# Side-chain replacements in an antibody Fv against a bacterial GIY-YIG domain-containing protein

The target is a bacterial GIY-YIG domain-containing protein, or possibly one domain of it: MKLLLSFSTKAGTFYIGQSNDGRFHPIYNDESLGSYAKHWQATEDLATNATFSVLHSTTGELLDTSRLGIPEDPSEWERIR

The starting antibody Fv has these variable domains: VH: QVQLQESGPGLVKPSETLSLTCTVSGFSSSYPWWHWVRQAPGKGLEWLGVITSSGTTFYNTPFTSRLTISVDTSKNQFSLKLSSVTAADTAVYYCARQGKHYLDHWGQGTLVTVSS VL: EIVLTQSPDFQSVTPKEKVTITCRASQSVSRSLHWYQQKPDQSPKLLIKHASELVSGIPSRFSGSGSGTDFTLTINSLEAEDAATYYCQQAKLLPFTFGQGTKLEIK

Predicted starting complex, target first:
Amino acid sequence: MKLLLSFSTKAGTFYIGQSNDGRFHPIYNDESLGSYAKHWQATEDLATNATFSVLHSTTGELLDTSRLGIPEDPSEWERIR
Amino acid sequence: QVQLQESGPGLVKPSETLSLTCTVSGFSSSYPWWHWVRQAPGKGLEWLGVITSSGTTFYNTPFTSRLTISVDTSKNQFSLKLSSVTAADTAVYYCARQGKHYLDHWGQGTLVTVSS
Amino acid sequence: EIVLTQSPDFQSVTPKEKVTITCRASQSVSRSLHWYQQKPDQSPKLLIKHASELVSGIPSRFSGSGSGTDFTLTINSLEAEDAATYYCQQAKLLPFTFGQGTKLEIK
Repeated sequence: MKLLLSFSTKAGTFYIGQSNDGRFHPIYNDESLGSYAKHWQATEDLATNATFSVLHSTTGELLDTSRLGIPEDPSEWERIR
Repeated sequence: QVQLQESGPGLVKPSETLSLTCTVSGFSSSYPWWHWVRQAPGKGLEWLGVITSSGTTFYNTPFTSRLTISVDTSKNQFSLKLSSVTAADTAVYYCARQGKHYLDHWGQGTLVTVSS
Repeated sequence: EIVLTQSPDFQSVTPKEKVTITCRASQSVSRSLHWYQQKPDQSPKLLIKHASELVSGIPSRFSGSGSGTDFTLTINSLEAEDAATYYCQQAKLLPFTFGQGTKLEIK
């Protein structure tokens, strides 16, 4: 998994990574939240709370990622060199 | 399509360990979570625990000392071990998949009876 | 732990009638509330996800509504095959919890 984008929130940092098969993954706590053909589909689903469940690292709450300020537009994410 | 099938002994003696395996067939490219749920005869559904795609486990509070959930990715299987069983552990045991936020695929269930 | 309380526990109803089942959560689950149908000797089947979204392949006579703590499953024009036990389930917080179930009998 090669990490491409990051975005920090009050609940922690989200990443977009790309697996060897070319698919894109939204990532939280080293766990893939889904597999997408396009990276902007991954950022859109995070911003709209449409990924797989996101478990908060310490509280056990399943996060509503639509309330974390995550941008749908991948150009608003930080690029990882 | 994903299919789940529970297997294991249908009869377990009190104080012993109940052990079940869920075999997953059909292909999915997603990273699901795997759950165990049980149902005592004539009763409602009781959530036991989950193993996430990263191998993290969360157990329902009454079971934290007795329950182990594990995965064997080489065999497409995940398992349940419940130690020190009593008659109260008699139930139909279901394995279930969570793809997004909800349990979208269930096994057919297997009855486990705890009796002398 | 979030406790889900369903009402009624049991209801005997005539075919073609409207049935309403409620689920009340002990604290807000937002829209992370799902409904399952379990027919005798079968595993549960998902009917409604995210409080109100009908699952593909489920008849349109089923609908769900609500958010927060109060949720409703509605069956418009009940069919004989709808005889089953219905469960709500919250996915806001681990441990996941189910309501105690609502058993519907037809006729």

Antibody residues are marked HC (heavy chain) or LC (light chain), and unmarked residues belong to the target. Numbering is sequential along each chain and follows no antibody scheme.

The site consists mostly of target loops, around E31–S35 and N49–L62. In the starting complex, HC Y31 lies against H25 and S32, while HC W33, HC S53 and HC S54 hydrogen-bond to E31. CDR-H3 meets T51, F52 and S53. In CDR-L3, LC K92 forms a salt bridge with E61, LC L94 rests on L55, and LC F96 contacts L62.

All structures and binding outcomes here are computed, not measured. Each design is built on, and compared with, the best so far, called the parent.

## 1. HC W33H

With HC W33H, predicted affinity falls. The parent's tryptophan hydrogen-bonds to E31 and spreads across S53, L55 and L62. Histidine has a smaller, more polar ring that may cover this surface less well, but the variant cannot be placed reliably on the target, so its contacts are unknown. The starting design remains the parent.

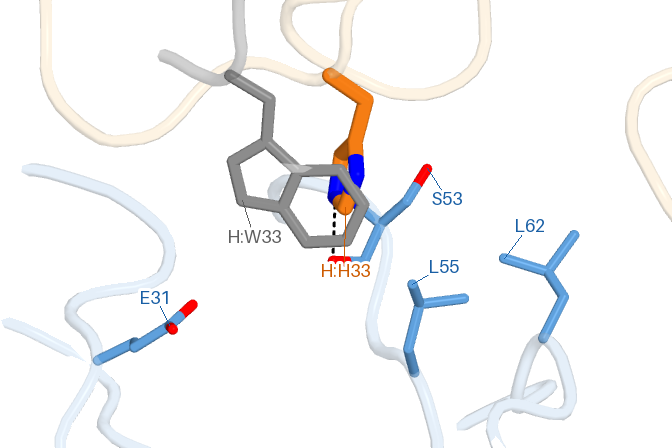
HC W33H beside target E31, S53, L55 and L62, with the old side chain in gray, the new one in orange and target residues in blue. The close-ups each come from a single predicted structure, whose polar contacts are dashed; some don't hold up in repeat predictions, and the text doesn't count them.

## 2. HC S53P + LC L93R

HC S53P + LC L93R outperforms the parent in silico. LC R93 keeps the leucine's contact with E61 and adds a hydrogen bond to the T59 backbone. A long, positively charged donor plausibly suits this acidic loop. In CDR-H2, the proline gives up the serine's hydrogen bond to E31, and HC S54 stops packing against that glutamate. The arginine looks the likelier contributor, though neither replacement is tested alone. Both are carried forward.

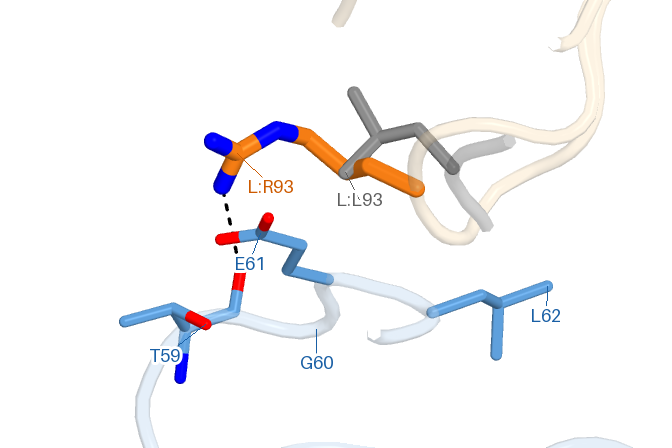
LC L93R with target T59, G60, E61 and L62.

## 3. HC G99Y + LC L94F

Predicted affinity falls sharply with HC G99Y + LC L94F, and the parent stands. There, HC G99 only grazes F52, while LC L94 sits against L55 and L62 and pairs its backbone with that of G60. Either aromatic ring could crowd a loop that runs close to the target, but the variant has no dependable modelled placement to confirm this.

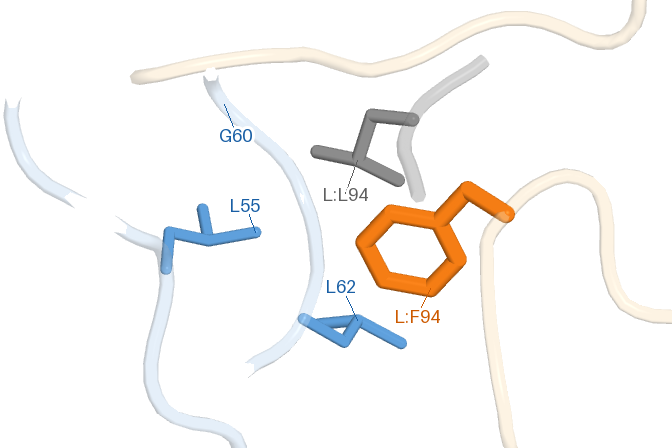
LC L94F with target L55, G60 and L62.

## 4. HC Y31L + LC L94H

HC Y31L + LC L94H is expected to hurt binding greatly. The parent's HC Y31 covers H25, S32, G34, S35 and F52, a broad patch that leucine probably cannot span. Histidine at LC 94 brings a polar ring to a position that faces two target leucines. The variant's binding geometry is uncertain and the two effects cannot be separated. Neither replacement is kept.

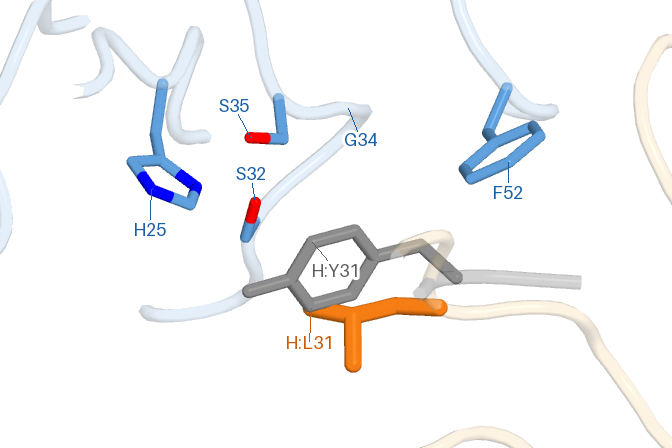
HC Y31L with target H25, S32, G34, S35 and F52.

## 5. HC G99I + LC L94W

HC G99I + LC L94W underperforms in silico by a wide margin and is dropped. Isoleucine adds a branched side chain near F52 and restricts a backbone that glycine leaves flexible. Tryptophan needs much more room than the leucine beside L55 and L62. No reliable complex emerges, so crowding at one or both positions remains an inference.

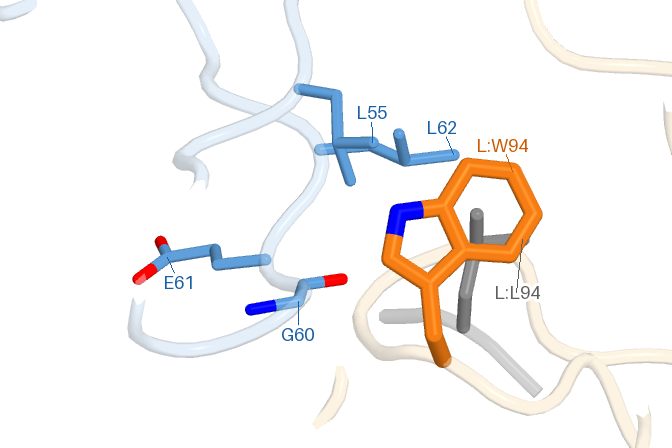
LC L94W, laid onto the parent's pose, with target L55, G60, E61 and L62.

## 6. HC P32A + HC F58W

Predicted affinity rises sharply with HC P32A + HC F58W. HC F58 has no lasting contact with the target, whereas the larger tryptophan reaches G60. Glycine leaves its backbone exposed, offering a good surface for a flat ring. HC 32 only brushes F52 as either proline or alanine, although removing proline could let CDR-H1 relax. The gain belongs to the pair, and this design becomes the parent.

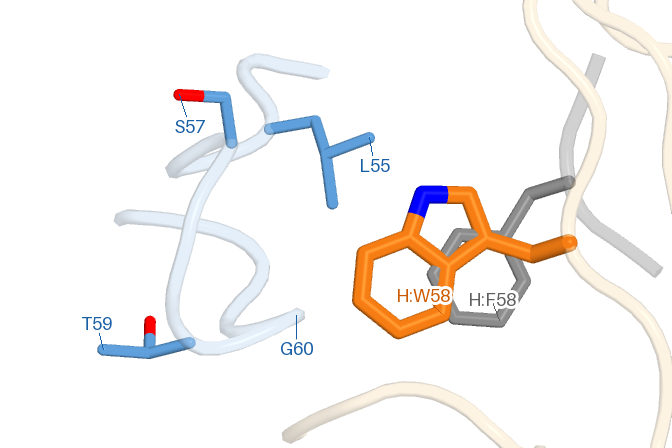
HC F58W with target L55, S57, T59 and G60.

## 7. HC Q98M + HC H101N + LC S30D

HC Q98M + HC H101N + LC S30D is expected to help. Methionine loses the glutamine's hydrogen bond to target S53, but HC N101 now bonds to that serine through both backbone and side chain, and also touches L62. The histidine it replaces bonds to the N49 backbone instead.

Next door, HC K100 trades its bonds to A50 and S53 for bonds to N49 and the backbone of T51 and F52. LC D30 forms a salt bridge with R67, where serine makes no steady contact. Better polar pairing in CDR-H3 and the added charge pair may each contribute. All three replacements pass to the new parent.

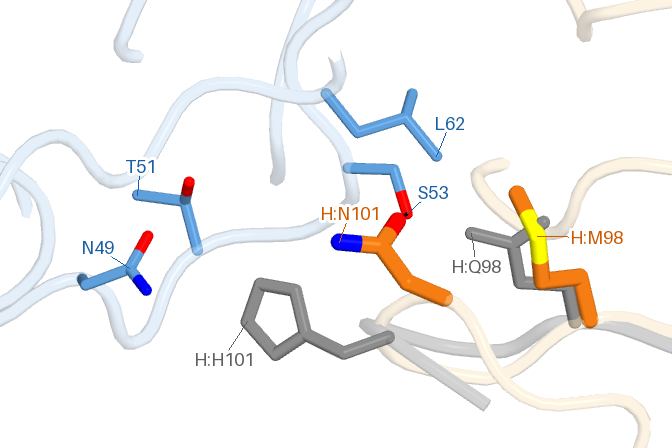
HC H101N and HC Q98M with target N49, T51, S53 and L62.

## 8. HC W33Y + HC N101H

HC W33Y + HC N101H underperforms the parent in silico. Tyrosine retains the tryptophan's contacts with S53 and L55 but not L62. The restored histidine turns to N49, leaving S53 and L62, and HC K100 loses its hydrogen bonds to N49, T51 and F52. New packing by HC S54, HC W58 and HC M98 apparently does not make up for these losses. The parent is retained.

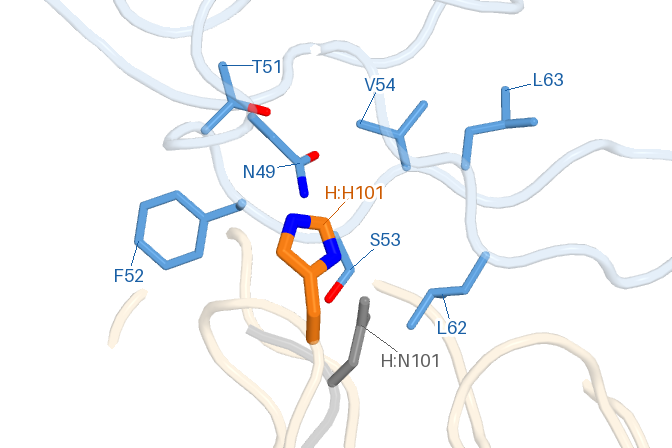
HC N101H with target N49, T51, F52, S53 and L62.

## 9. HC S54E + HC M98V

With HC S54E + HC M98V, predicted affinity falls steeply. HC S54 hydrogen-bonds to E31 through its backbone and hydroxyl. Glutamate keeps only a packing contact and sets one negative charge beside another, which is probably unfavorable even though HC T56 picks up a bond to E31. The shorter valine loses the methionine's marginal contact with S53 and may share the blame. Neither is adopted.

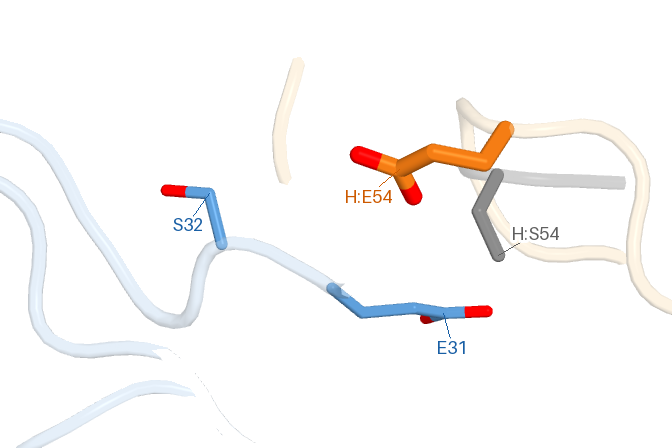
HC S54E with target E31 and S32.

## 10. HC W58S + HC K100E + LC L94D

HC W58S + HC K100E + LC L94D is expected to hurt severely, so the parent is unchanged. The design removes the ring lying on G60, swaps the lysine that bonds to N49, T51 and F52 for a carboxylate, and puts a charge where leucine meets L55. Each change is a plausible liability, but the Fv finds no well-defined position that would help tell them apart.

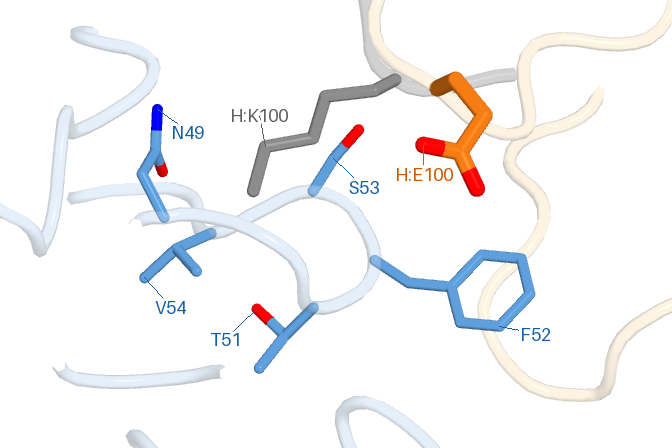
HC K100E, laid onto the parent's pose, with target N49, T51, F52, S53 and V54.

## 11. LC F96R

LC F96R alone makes predicted affinity fall far below the parent's. Phenylalanine makes a nonpolar contact with L62. The arginine variant cannot be positioned with confidence, but a likely cost is burying a charge against a leucine that offers no compensating partner. Phenylalanine stays.

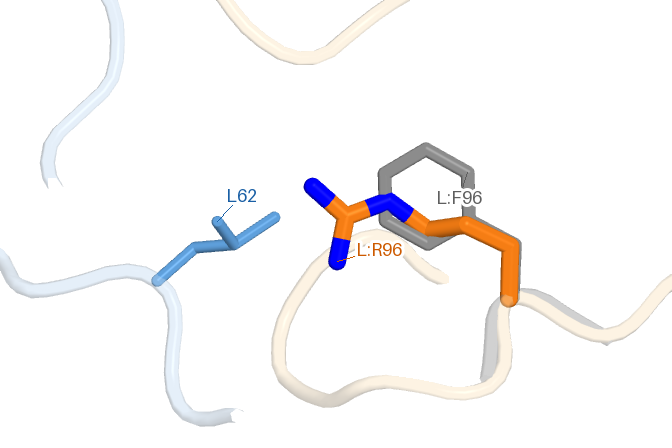
LC F96R, laid onto the parent's pose, with target L62.

## 12. LC F96L

LC F96L leaves predicted affinity about level. Leucine only skims L62, and HC G99 gains a backbone hydrogen bond to S53. Together with design 11, this suggests that nonpolar character matters more at LC 96 than an aromatic ring does. The replacement is not carried forward.

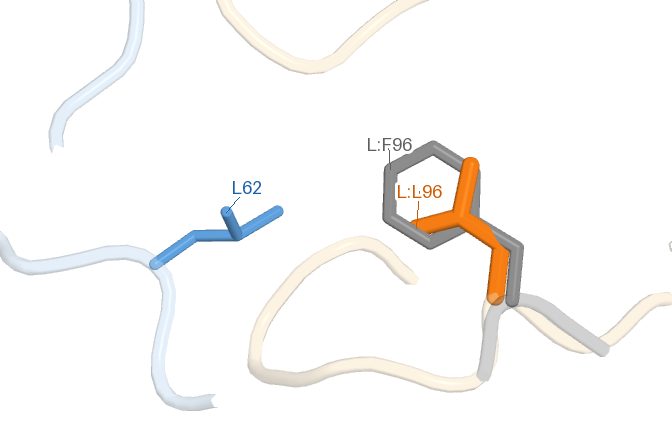
LC F96L with target L62.

## 13. HC W33H

On the current parent, HC W33H makes predicted affinity rise. Histidine keeps the contact with S53 and releases L55 and L62. Meanwhile HC M98 settles against L62, HC W58 against T59 and HC Y31 against L33, while LC R93 loses its bond to the T59 backbone.

The same replacement underperforms in design 1, so its effect depends on the surrounding sequence. In this parent the tryptophan no longer bonds to E31, and a smaller ring may let the neighbors introduced since then fit more closely. This design becomes the parent.

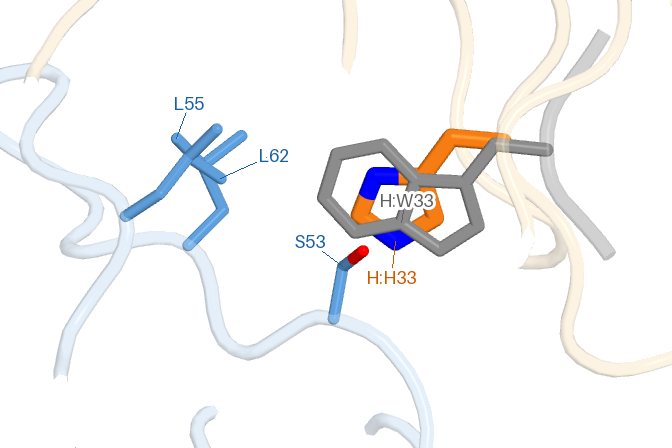
HC W33H with target S53, L55 and L62.

## 14. HC Y31F + HC K100Q + LC L94F

HC Y31F + HC K100Q + LC L94F underperforms heavily in silico and is discarded. HC F31 preserves most of the tyrosine's footprint, exchanging L33 for H25. Glutamine replaces the lysine's network across N49, T51 and F52 with a bond to the A50 backbone. LC F94 still touches L55 but loses both packing and backbone pairing with G60, and LC K92 loses its backbone bond to L62. These changes point toward the CDR3 loops, without isolating either.

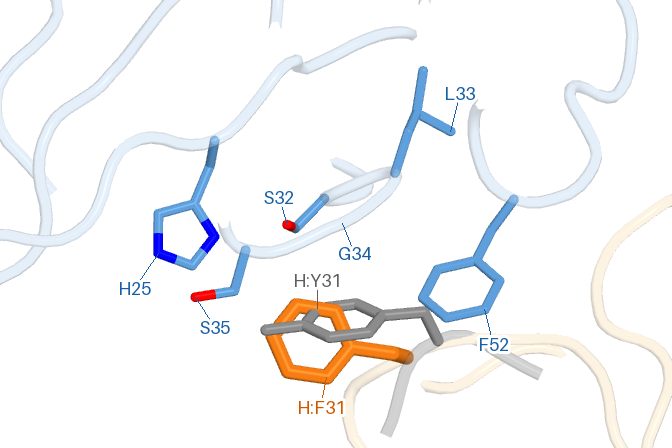
HC Y31F with target H25, S32, L33, G34, S35 and F52.

## 15. LC L94V + LC F96M

LC L94V + LC F96M roughly matches the parent in silico. Valine preserves the leucine's contacts with L55 and G60, including the backbone hydrogen bond, while methionine touches L62 only lightly. Heavy-chain contacts shift in both directions, mainly around F52. Both nonpolar replacements appear tolerated together, but the parent stays.

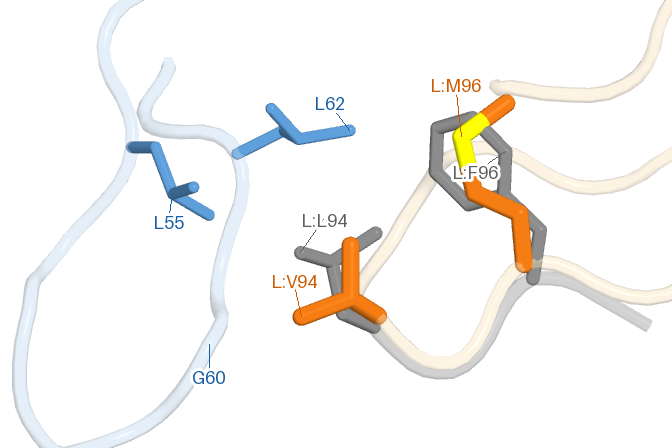
LC L94V and LC F96M with target L55, G60 and L62.

## The final design

Design 13 is the best overall, with a confidently modelled interface and a predicted affinity far above that of the start. It carries HC P32A + HC W33H + HC S53P + HC F58W + HC Q98M + HC H101N + LC S30D + LC L93R.

Its sequence is: VH: QVQLQESGPGLVKPSETLSLTCTVSGFSSSYAHWHWVRQAPGKGLEWLGVITPSGTTWYNTPFTSRLTISVDTSKNQFSLKLSSVTAADTAVYYCARMGKNYLDHWGQGTLVTVSS VL: EIVLTQSPDFQSVTPKEKVTITCRASQSVDRSLHWYQQKPDQSPKLLIKHASELVSGIPSRFSGSGSGTDFTLTINSLEAEDAATYYCQQAKRLPFTFGQGTKLEIK

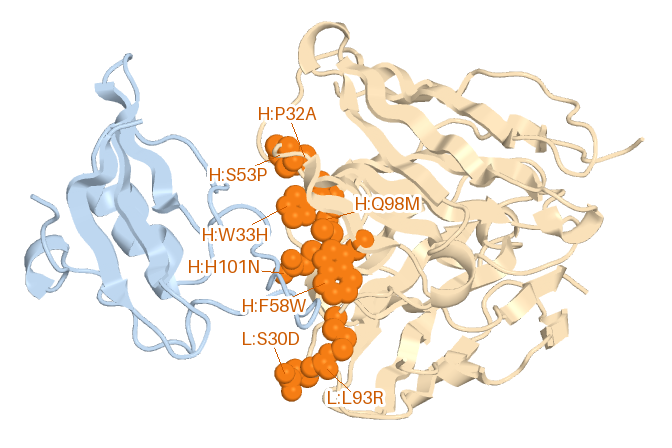
The whole final complex, with the target in pale blue, the binder in pale orange and side chains that differ from the start as orange spheres.

## What this target wants from a binder

Along N49–S53, the predictions favor a CDR-H3 rich in hydrogen bonds, with glycine at HC 99, lysine at HC 100 and asparagine at HC 101. Around E31–S35, they favor an aromatic ring at HC 31 and small hydroxyl side chains at HC 52 and HC 54.

Along L55–L62, they favor nonpolar packing with backbone pairing: tryptophan at HC 58, methionine at HC 98, leucine or valine at LC 94, and a nonpolar residue at LC 96. Positively charged LC K92 and LC R93 meet E61. The salt bridge from LC D30 to R67 is absent from the final interface, so its value is uncertain. Histidine is preferred at HC 33 only in the remodelled background.

The clearest thing to avoid is arginine at LC 96. The predictions also disfavor bulk at HC 99, rings or an acid at LC 94, an acid facing E31, and loss of HC K100, although each of these is seen only alongside other replacements.